Substitutions in a nanobody designed against an immunity protein 63 domain

The target was an immunity protein 63 domain-containing protein from Bacillales.

Target sequence: MINLQERLDRAAKINDLIKYIGEIDKNRYKPLLHSKNEEDTFTQGYFIFAENGLLYFIDSYTRKAIRPIDSARYQRDHYFSHGGNMWWLVQSFAQFIMTGKEGQLRDYKEIWGFDYETTMLVREKAKQIGFISSVDYPHHLYMNPEKRVSKIH

Starting nanobody (binder), numbered sequentially rather than by an antibody scheme: QVQLVESGGGVVQPGRSLRLSCAASGSTLSIFTMGWYRQAPGKQRELVASIYTYSTSTNYADSVKGRFTISRDNSKNTMYLQMNSLKPEDTAVYYCYALRLNIEDDRYLGPEKYWGQGTQVTVSS

Predicted starting complex, target first:
């Protein structure tokens, strides 16, 4: 109970980040973690808590409620609509929501399909909400701001 | 069963302020998305402001932006609407609204809606 408000606050921040990613994609890439179709333009949260205190991720394409921490591998294989790299990101989000442990946004250009500009915007937002460190992650120092076409997941 | 009770309405002169409260019982308010609606006589109920649980954003009707502020205190299981610079056109019954995103047995059952009984706000011209 004492931790619930902190977890809800972090879930709200993560859901904002997910929504932000969809907004900055600007029709070049399909939204990676949210539906484009029947909600009031993707305003539903992707992480919610049940009344029993369990954290769920709601997959917009399969419409399944997924427990990202407790049954991660089986839930990925049966209920999650994206590949394993997106599942790893969902688990990192869930860990941050539940514990406050910082996550990572590495491997963005080849694995997650983001171009360089989008990745930097996403990283800045993630720093603002405390999901990743405010200190730049070293692997991005090797990034080439080339105009490569990003994969669509 | 979730119950919502509004309070803080009354009669005030134009330019004054009121603070509405919405207290919840029967469930923890912190897992709900909340909002305020109002209904003037002979008109349809309209959204005034919303505060989301699973987003950090808030939403306001254009007619109240800059004058009204929605907030909540989850430790008191209560949501508030601070209404400043009131105008005669703000006269209405104000309703608290809550939306629960329901999950049962690992199944998402969708939203469940709750309404308060309303509190009258009258801004005399």
């Amino acid at each position: 109970m004492i931790n619930l408000q902190e977890r809800l606050d972090r879930a709200a921040k993560i859901n904002d980040l997910i929504k932000y990613i969809g907004e900055i994609d600007k029709n070049r890439y399909k939204p990676l973690l949210h539906s484009k179709n029947e909600e009031d333009t993707f305003t539903q949260g992707y992480f919610i808590f049940a009344e029993n205190g369990l954290l769920y991720f709601i997959d917009s394409y399969t419409r399944k409620a997924i427990r990202p921490i407790d049954s991660a591998r089986y839930q990925r294989d049966h209920y999650f609509s994206h590949g394993g790299n997106m599942w790893w990101l969902v688990q990192s989000f869930a860990q941050f929501i539940m514990t406050g442990k910082e996550g990572q946004l590495r491997d963005y250009k080849e694995i997650w399909g983001f171009d360089y500009e989008t990745t930097m915007l996403v990283r800045e937002k993630a720093k603002q909400i405390g999901f990743i460190s405010s200190v730049d992650y070293p692997h991005h120092l090797y990034m080439n701001p080339e105009k490569r076409v990003s994969k669509i997941h | 069963q979730v119950q919502l009770v509004e309070s803080g309405g009354g009669v005030v002169q134009p330019g004054r302020s009121l603070r509405l409260s919405c207290a919840a019982s029967g469930s923890t308010l912190s897992i709900f998305t909340m909002g305020w609606y109002r209904q003037a006589p002979g008109k349809q109920r309209e959204l005034v402001a919303s505060i989301y649980t699973y987003s950090t954003s808030t939403n306001y009707a254009d007619s109240v932006k800059g004058r009204f502020t929605i907030s909540r205190d989850n430790s008191k299981n209560t949501m508030y609407l601070q209404m400043n610079s009131l105008k005669p056109e703000d006269t209405a019954v104000y309703y608290c609204y809550a939306l629960r995103l329901n999950i049962e047995d690992d199944r998402y059952l969708g939203p469940e809606k709750y309404w308060g009984q309303g509190t009258q706000v009258t801004v005399s011209s």

All structures and effects on binding were computational predictions, not measurements.

Mutant 1. p.Tyr54Asn (CDR2) with p.Asp106Leu (CDR3) was read as a probable large loss in predicted affinity against the starting template. Binder Tyr54 had lain against target Leu8 and Ile48 and hydrogen-bonded to Asn15 and the Phe49 backbone. Binder Asp106 had formed a hydrogen bond with target Tyr56 and a salt bridge with Arg67. No reliable pose emerged, perhaps because both the ring and the charge were gone.

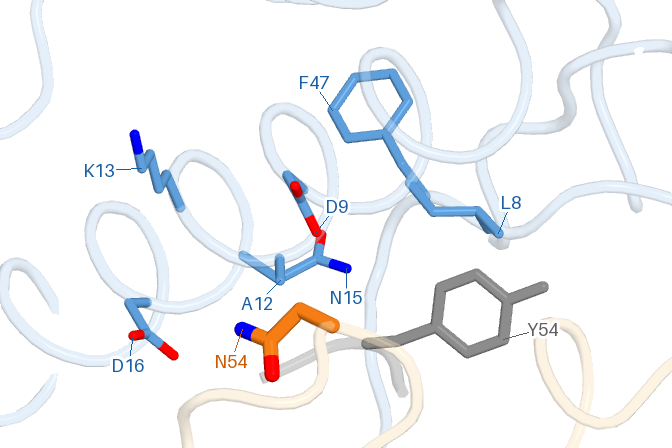
Old (gray) and new (orange) side chains for p.Tyr54Asn, overlaid on the earlier pose, with target residues including Leu8, Asn15 and Asp16 in blue. The close-ups each come from a single predicted structure, whose polar contacts are dashed; the text goes by what most predictions agree on, which may be fewer bonds.

Mutant 2. With p.Tyr54Phe and p.Thr56Arg in CDR2, the target was predicted to be engaged less well than by the template. Phenylalanine lacked the hydroxyl that presumably reached the target Phe49 backbone, while arginine replaced a compact threonine hydrogen-bonded to target Asp16. The pose was uncertain, and either change could have been responsible.

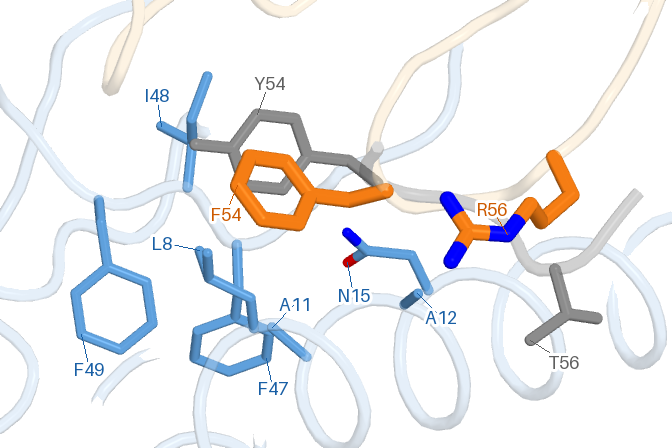
p.Tyr54Phe and p.Thr56Arg, with target Leu8, Ala12, Asn15 and Phe49.

Mutant 3. p.Ser27Ile and p.Ile31Val in CDR1 were evaluated together, and the computed call was strongly unfavorable. Binder Ser27 had hydrogen-bonded to target loop residue Glu51, against which binder Ile31 rested. Losing a hydroxyl and shortening its hydrophobic neighbor may have loosened this hold, although no dependable pose was obtained.

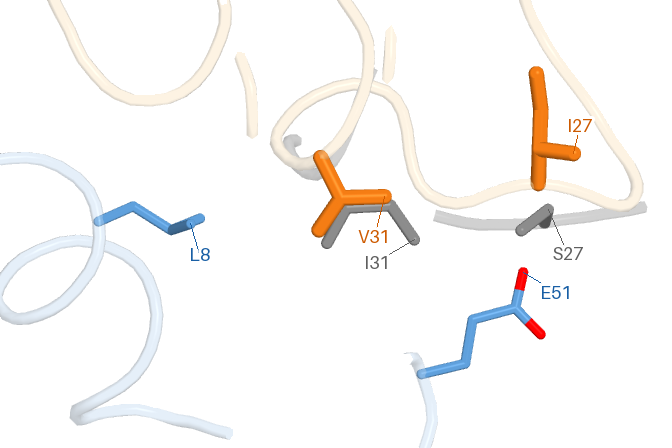
p.Ser27Ile and p.Ile31Val on the earlier pose, with target Leu8 and Glu51.

Mutant 4. The p.Ser30Ala (CDR1), p.Tyr54Glu variant looked, in prediction, like a far worse binder than the template. Binder Ser30 had only grazed target Leu4, Gln5 and Leu8. The mutant could not be placed with confidence, plausibly because glutamate was a poor replacement for a ring lying against hydrophobic target Leu8 and Ile48.

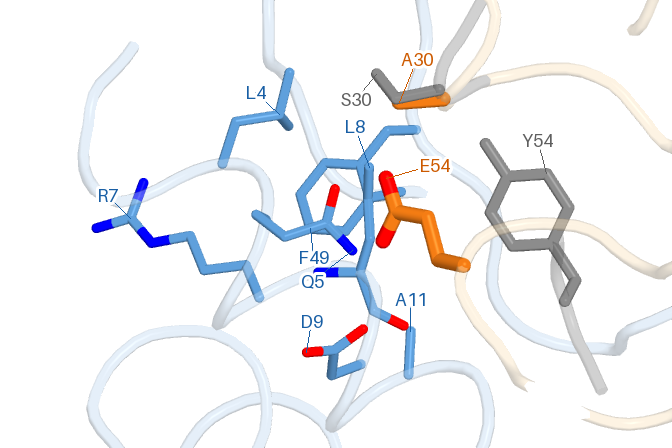
p.Ser30Ala and p.Tyr54Glu on the earlier pose, with target Leu4, Gln5, Leu8 and Phe49.

Mutant 5. Following p.Thr53Val and p.Ser57Asp in CDR2, the complex showed greatly improved predicted binding. Binder Val53, like the threonine, only brushed target Leu8 and Ala12. Ser57 had lacked a stable partner, whereas binder Asp57 formed a salt bridge with target Lys19. That pairing probably outweighed repulsion from nearby target Asp16, though it was not tested alone. This mutant became the template.

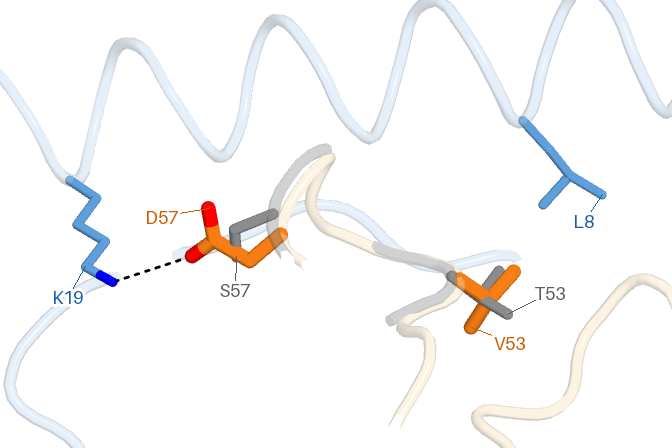
p.Thr53Val and p.Ser57Asp, with target Leu8 and Lys19.

Mutant 6. Checked in silico, p.Phe32Leu (CDR1) with p.Ser55Phe (CDR2) looked like an upgrade. Binder Leu32 lightly met target Asp40, Tyr46 and Ile48, where phenylalanine had made no lasting contact. Binder Ser55 had skimmed target Ala12 and Asp16, but Phe55 settled against Asn15, Phe42 and Tyr46, a largely aromatic patch that likely suited a ring. The pose shifted, bringing binder Ser27 and Thr28 against target Glu51 as Ile31 withdrew. Both substitutions were carried into the template.

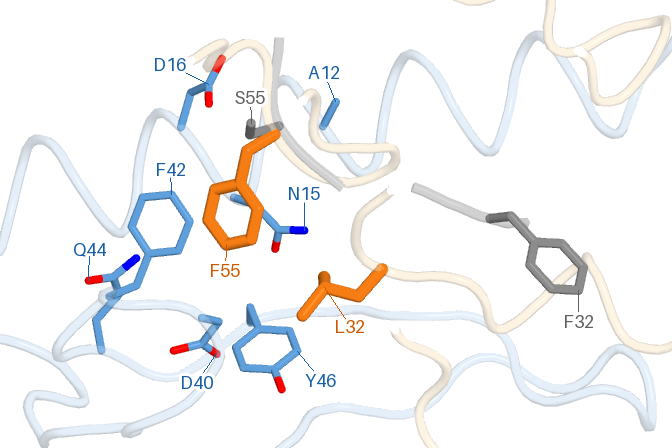
p.Phe32Leu and p.Ser55Phe, with target Asn15, Asp40, Phe42 and Tyr46.

Mutant 7. The reading for p.Tyr52His (CDR2) with p.Arg100His (CDR3) was a steep fall in predicted affinity. Binder Tyr52 had rested on target Phe42, and binder Arg100 now had only marginal contact with target Glu51. The histidines offered a smaller ring and little positive charge, either of which may have mattered, but no trustworthy pose was found.

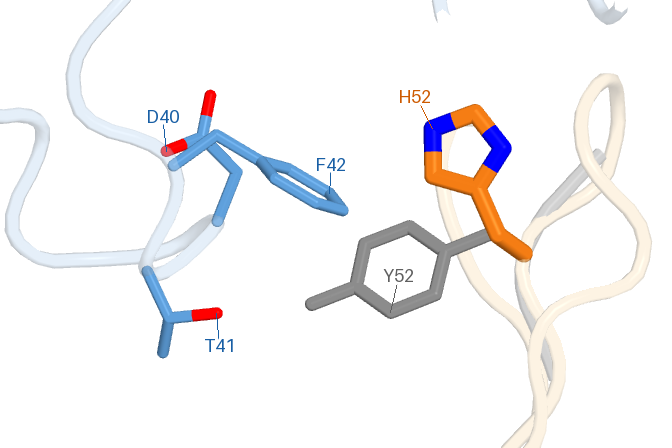
p.Tyr52His on the earlier pose, with target Asp40, Thr41 and Phe42.

Mutant 8. With p.Ser30Arg and p.Asp106Glu in place, modelled engagement was far worse than for the template. Binder Arg30 gained a salt bridge to target Glu51 but lost the serine's backbone and side-chain hydrogen bonds to it. Binder Glu106 kept a bond to target Gln75 and reached Tyr79, yet gave up Tyr56 and the Arg67 salt bridge. Side-chain length therefore seemed to matter as well as charge.

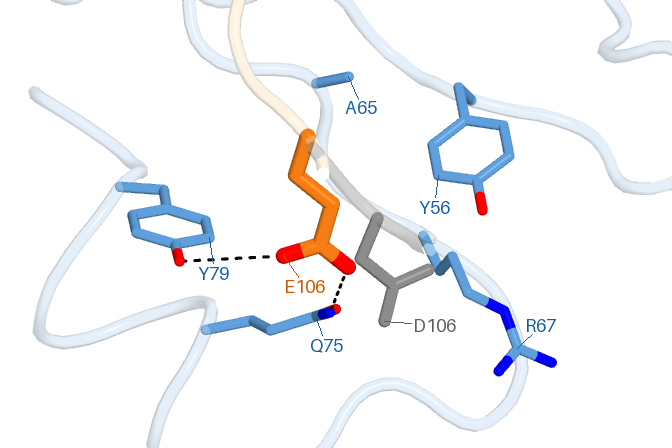
p.Asp106Glu, with target Tyr56, Arg67, Gln75 and Tyr79.

Mutant 9. p.Val53Ile with p.Leu101Ile (CDR3) received a favorable computed call. Binder Ile53 remained peripheral, near target Leu8 and Ala12, and binder Ile101 kept the leucine's contact with target Ile48 but not Tyr46. These contacts did not explain the gain. It may have arisen elsewhere, as binder framework Asn74 bonded to target Gln5 and binder Tyr108 met target Ile58. This mutant became the template.

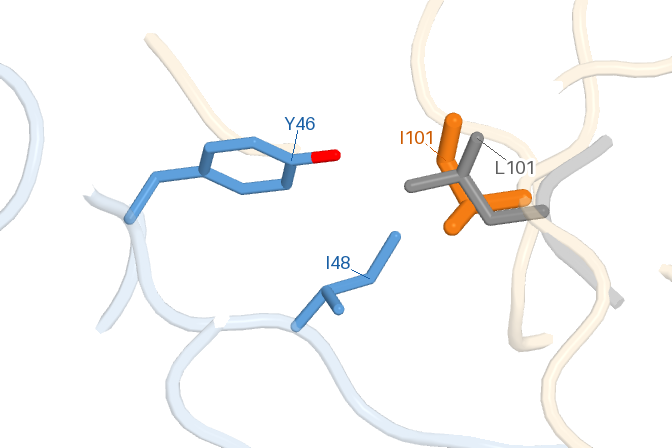
p.Leu101Ile, with target Tyr46 and Ile48.

Mutant 10. The p.Leu29Lys (CDR1), p.Tyr108Asn (CDR3) variant was predicted to be a much poorer binder than the template. Binder Leu29 had nestled against target Leu4 and Phe49, and binder Tyr108 had covered target Ile58, Arg63 and Lys64. No reliable pose remained, consistent with putting a charge into one hydrophobic contact and stripping the ring from another.

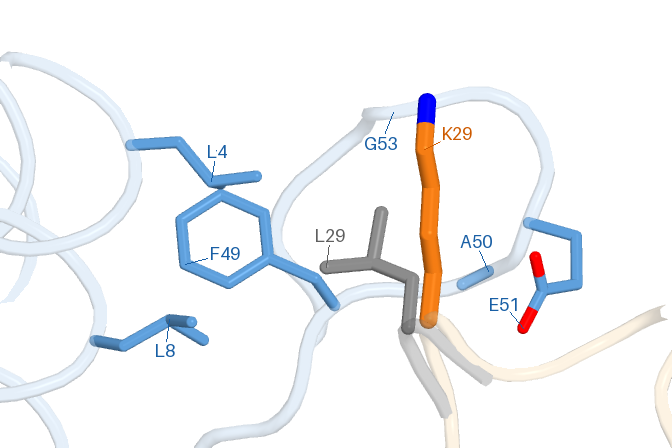
p.Leu29Lys on the earlier pose, with target Leu4, Leu8, Phe49 and Glu51.

Mutant 11. Following p.Phe55Gly and p.Asp106Tyr, the complex showed impaired predicted binding. Glycine left the ring's site on target Asn15, Gln44 and Tyr46 vacant. Binder Tyr106 only grazed target Tyr56, Ala65 and Gln75, without the aspartate's hydrogen bonds or its salt bridge to Arg67. Both losses probably contributed.

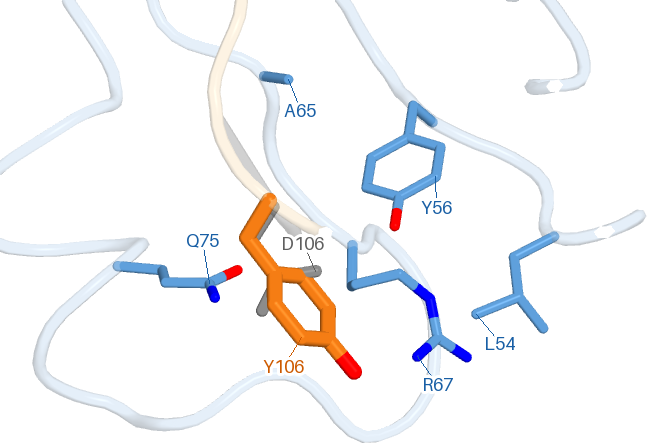
p.Asp106Tyr, with target Tyr56, Ala65, Arg67 and Gln75.

Mutant 12. In silico, p.Ile53Asn with p.Thr56Ser looked about equal to the template, which was retained. Binder residue 53 stayed at the margin near target Ala12, suggesting that it need not be hydrophobic. Binder Ser56 lost the threonine's packing against target Asp16 but preserved both hydrogen bonds to it, so a small hydroxyl residue appeared sufficient.

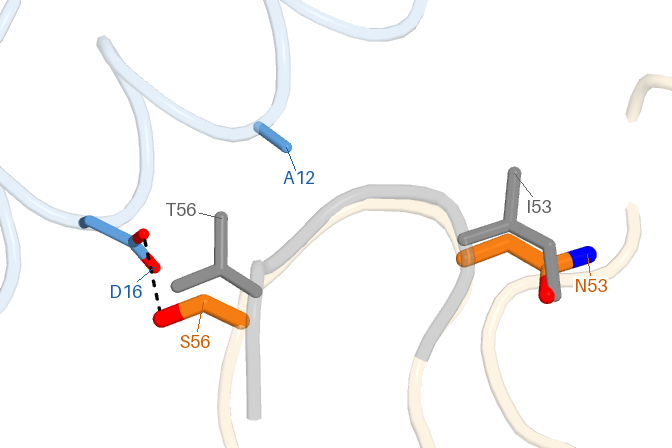
p.Ile53Asn and p.Thr56Ser, with target Ala12 and Asp16.

Mutant 13. p.Thr28Val with p.Ser30Lys in CDR1 was read as a probable loss in predicted affinity. Binder Val28 kept the backbone hydrogen bond to target Glu51. Binder Lys30 lay against target Ala50 and lost the serine's bonds to Glu51. As with arginine in mutant 8, a long basic side chain seemed unable to replace the close fit of serine.

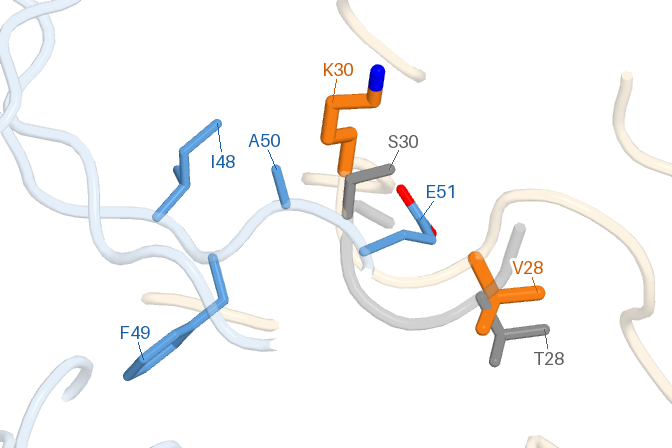
p.Thr28Val and p.Ser30Lys, with target Ala50 and Glu51.

Mutant 14. With p.Asp106Tyr and p.Tyr108Gln, the target was predicted to be engaged less well than by the template. The pose shifted, and neither new residue held a steady contact. CDR3 thus lost the aspartate's bonds to target Tyr56, Arg67 and Gln75 and the ring's contact with Ile58, Arg63 and Lys64, which likely accounted for the decline.

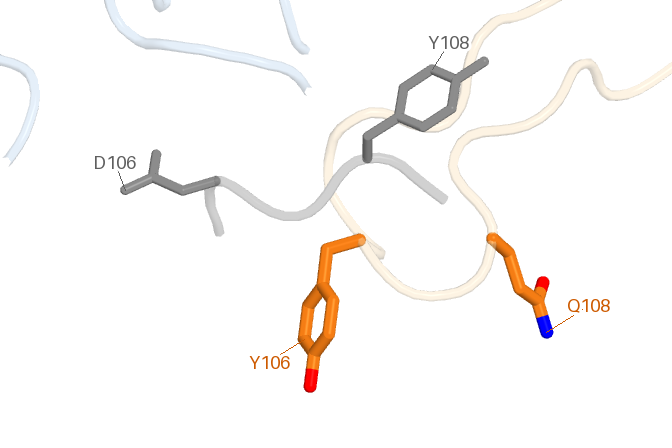
p.Asp106Tyr and p.Tyr108Gln, with the earlier binder overlaid on the new pose and no target residue near enough to draw.

Mutant 15. p.Phe55Thr and p.Arg100Asn were evaluated together, and the prediction was strongly unfavorable. Binder Thr55 only skimmed target Ala12, Asn15 and Asp16, falling short of the ring's partners Gln44 and Tyr46. Binder Asn100 lost the arginine's faint contact with target Glu51. Because even glycine at 55 had accompanied a smaller decline, Arg100 may have mattered more than its contacts suggested.

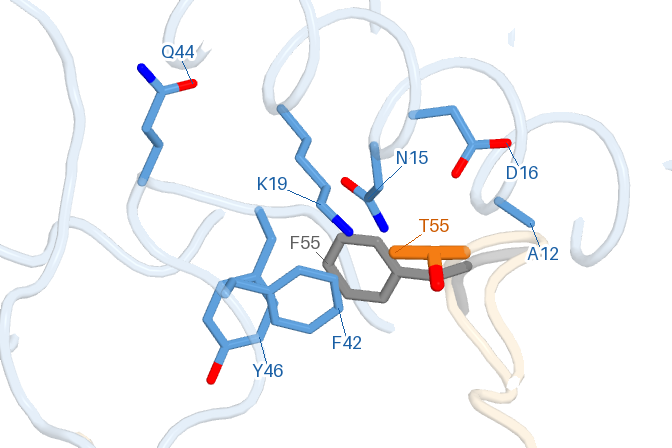
p.Phe55Thr, with target Ala12, Asn15, Asp16, Gln44 and Tyr46.

Mutant 16. The p.Phe55Ile, p.Arg100Ala variant looked like a far worse binder than the template in the model. Binder Ile55 met target Asn15 and Lys19 but not Gln44 or Tyr46, and binder Ala100 had no stable partner. The pose shifted, and binder Ser30 lost its hold on target Glu51. Hydrophobicity at 55 apparently did not suffice, although the loss of Arg100 confounded the comparison.

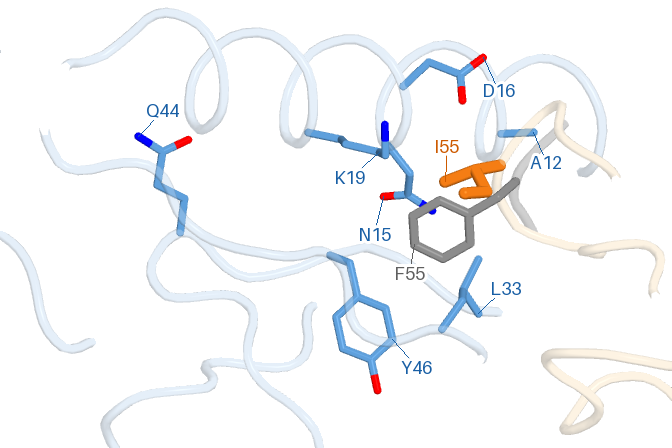
p.Phe55Ile, with target Asn15, Lys19, Gln44 and Tyr46.

The best design was mutant 9, carrying p.Phe32Leu, p.Thr53Ile, p.Ser55Phe, p.Ser57Asp and p.Leu101Ile. It had a confidently modelled interface and was predicted to bind far better than the starting nanobody.

Final sequence: QVQLVESGGGVVQPGRSLRLSCAASGSTLSILTMGWYRQAPGKQRELVASIYIYFTDTNYADSVKGRFTISRDNSKNTMYLQMNSLKPEDTAVYYCYALRINIEDDRYLGPEKYWGQGTQVTVSS

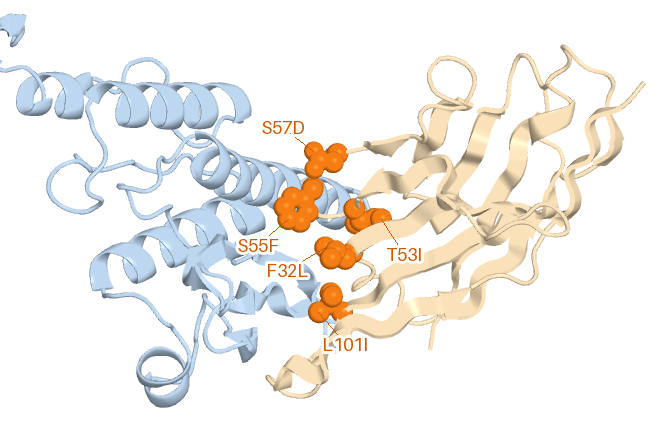
The final complex, with the target in pale blue, the binder in pale orange and side chains differing from the start as orange spheres.

Because substitutions came in pairs, individual preferences remained inferences. In CDR1, the predictions favored hydrophobic Leu29 against target Leu4 and Phe49, and small, hydrogen-bonding Ser30 at target Glu51. In CDR2, they favored Tyr54 on target Leu8, Ile48 and Phe49, aromatic Phe55 on target Asn15, Gln44 and Tyr46, threonine or serine at 56 for target Asp16, and acidic Asp57 for target Lys19. In CDR3, they favored aliphatic Ile101 and Ile103 on the target's strands, short, acidic Asp106 at target Tyr56, Arg67 and Gln75, and aromatic Tyr108 over target Ile58. Binder position 53 appeared tolerant. The predictions argued against charges in hydrophobic contacts, long basic residues at binder position 30, removing the rings at 52, 54, 55 or 108, lengthening or neutralizing Asp106, and replacing Arg100 despite its slight contact.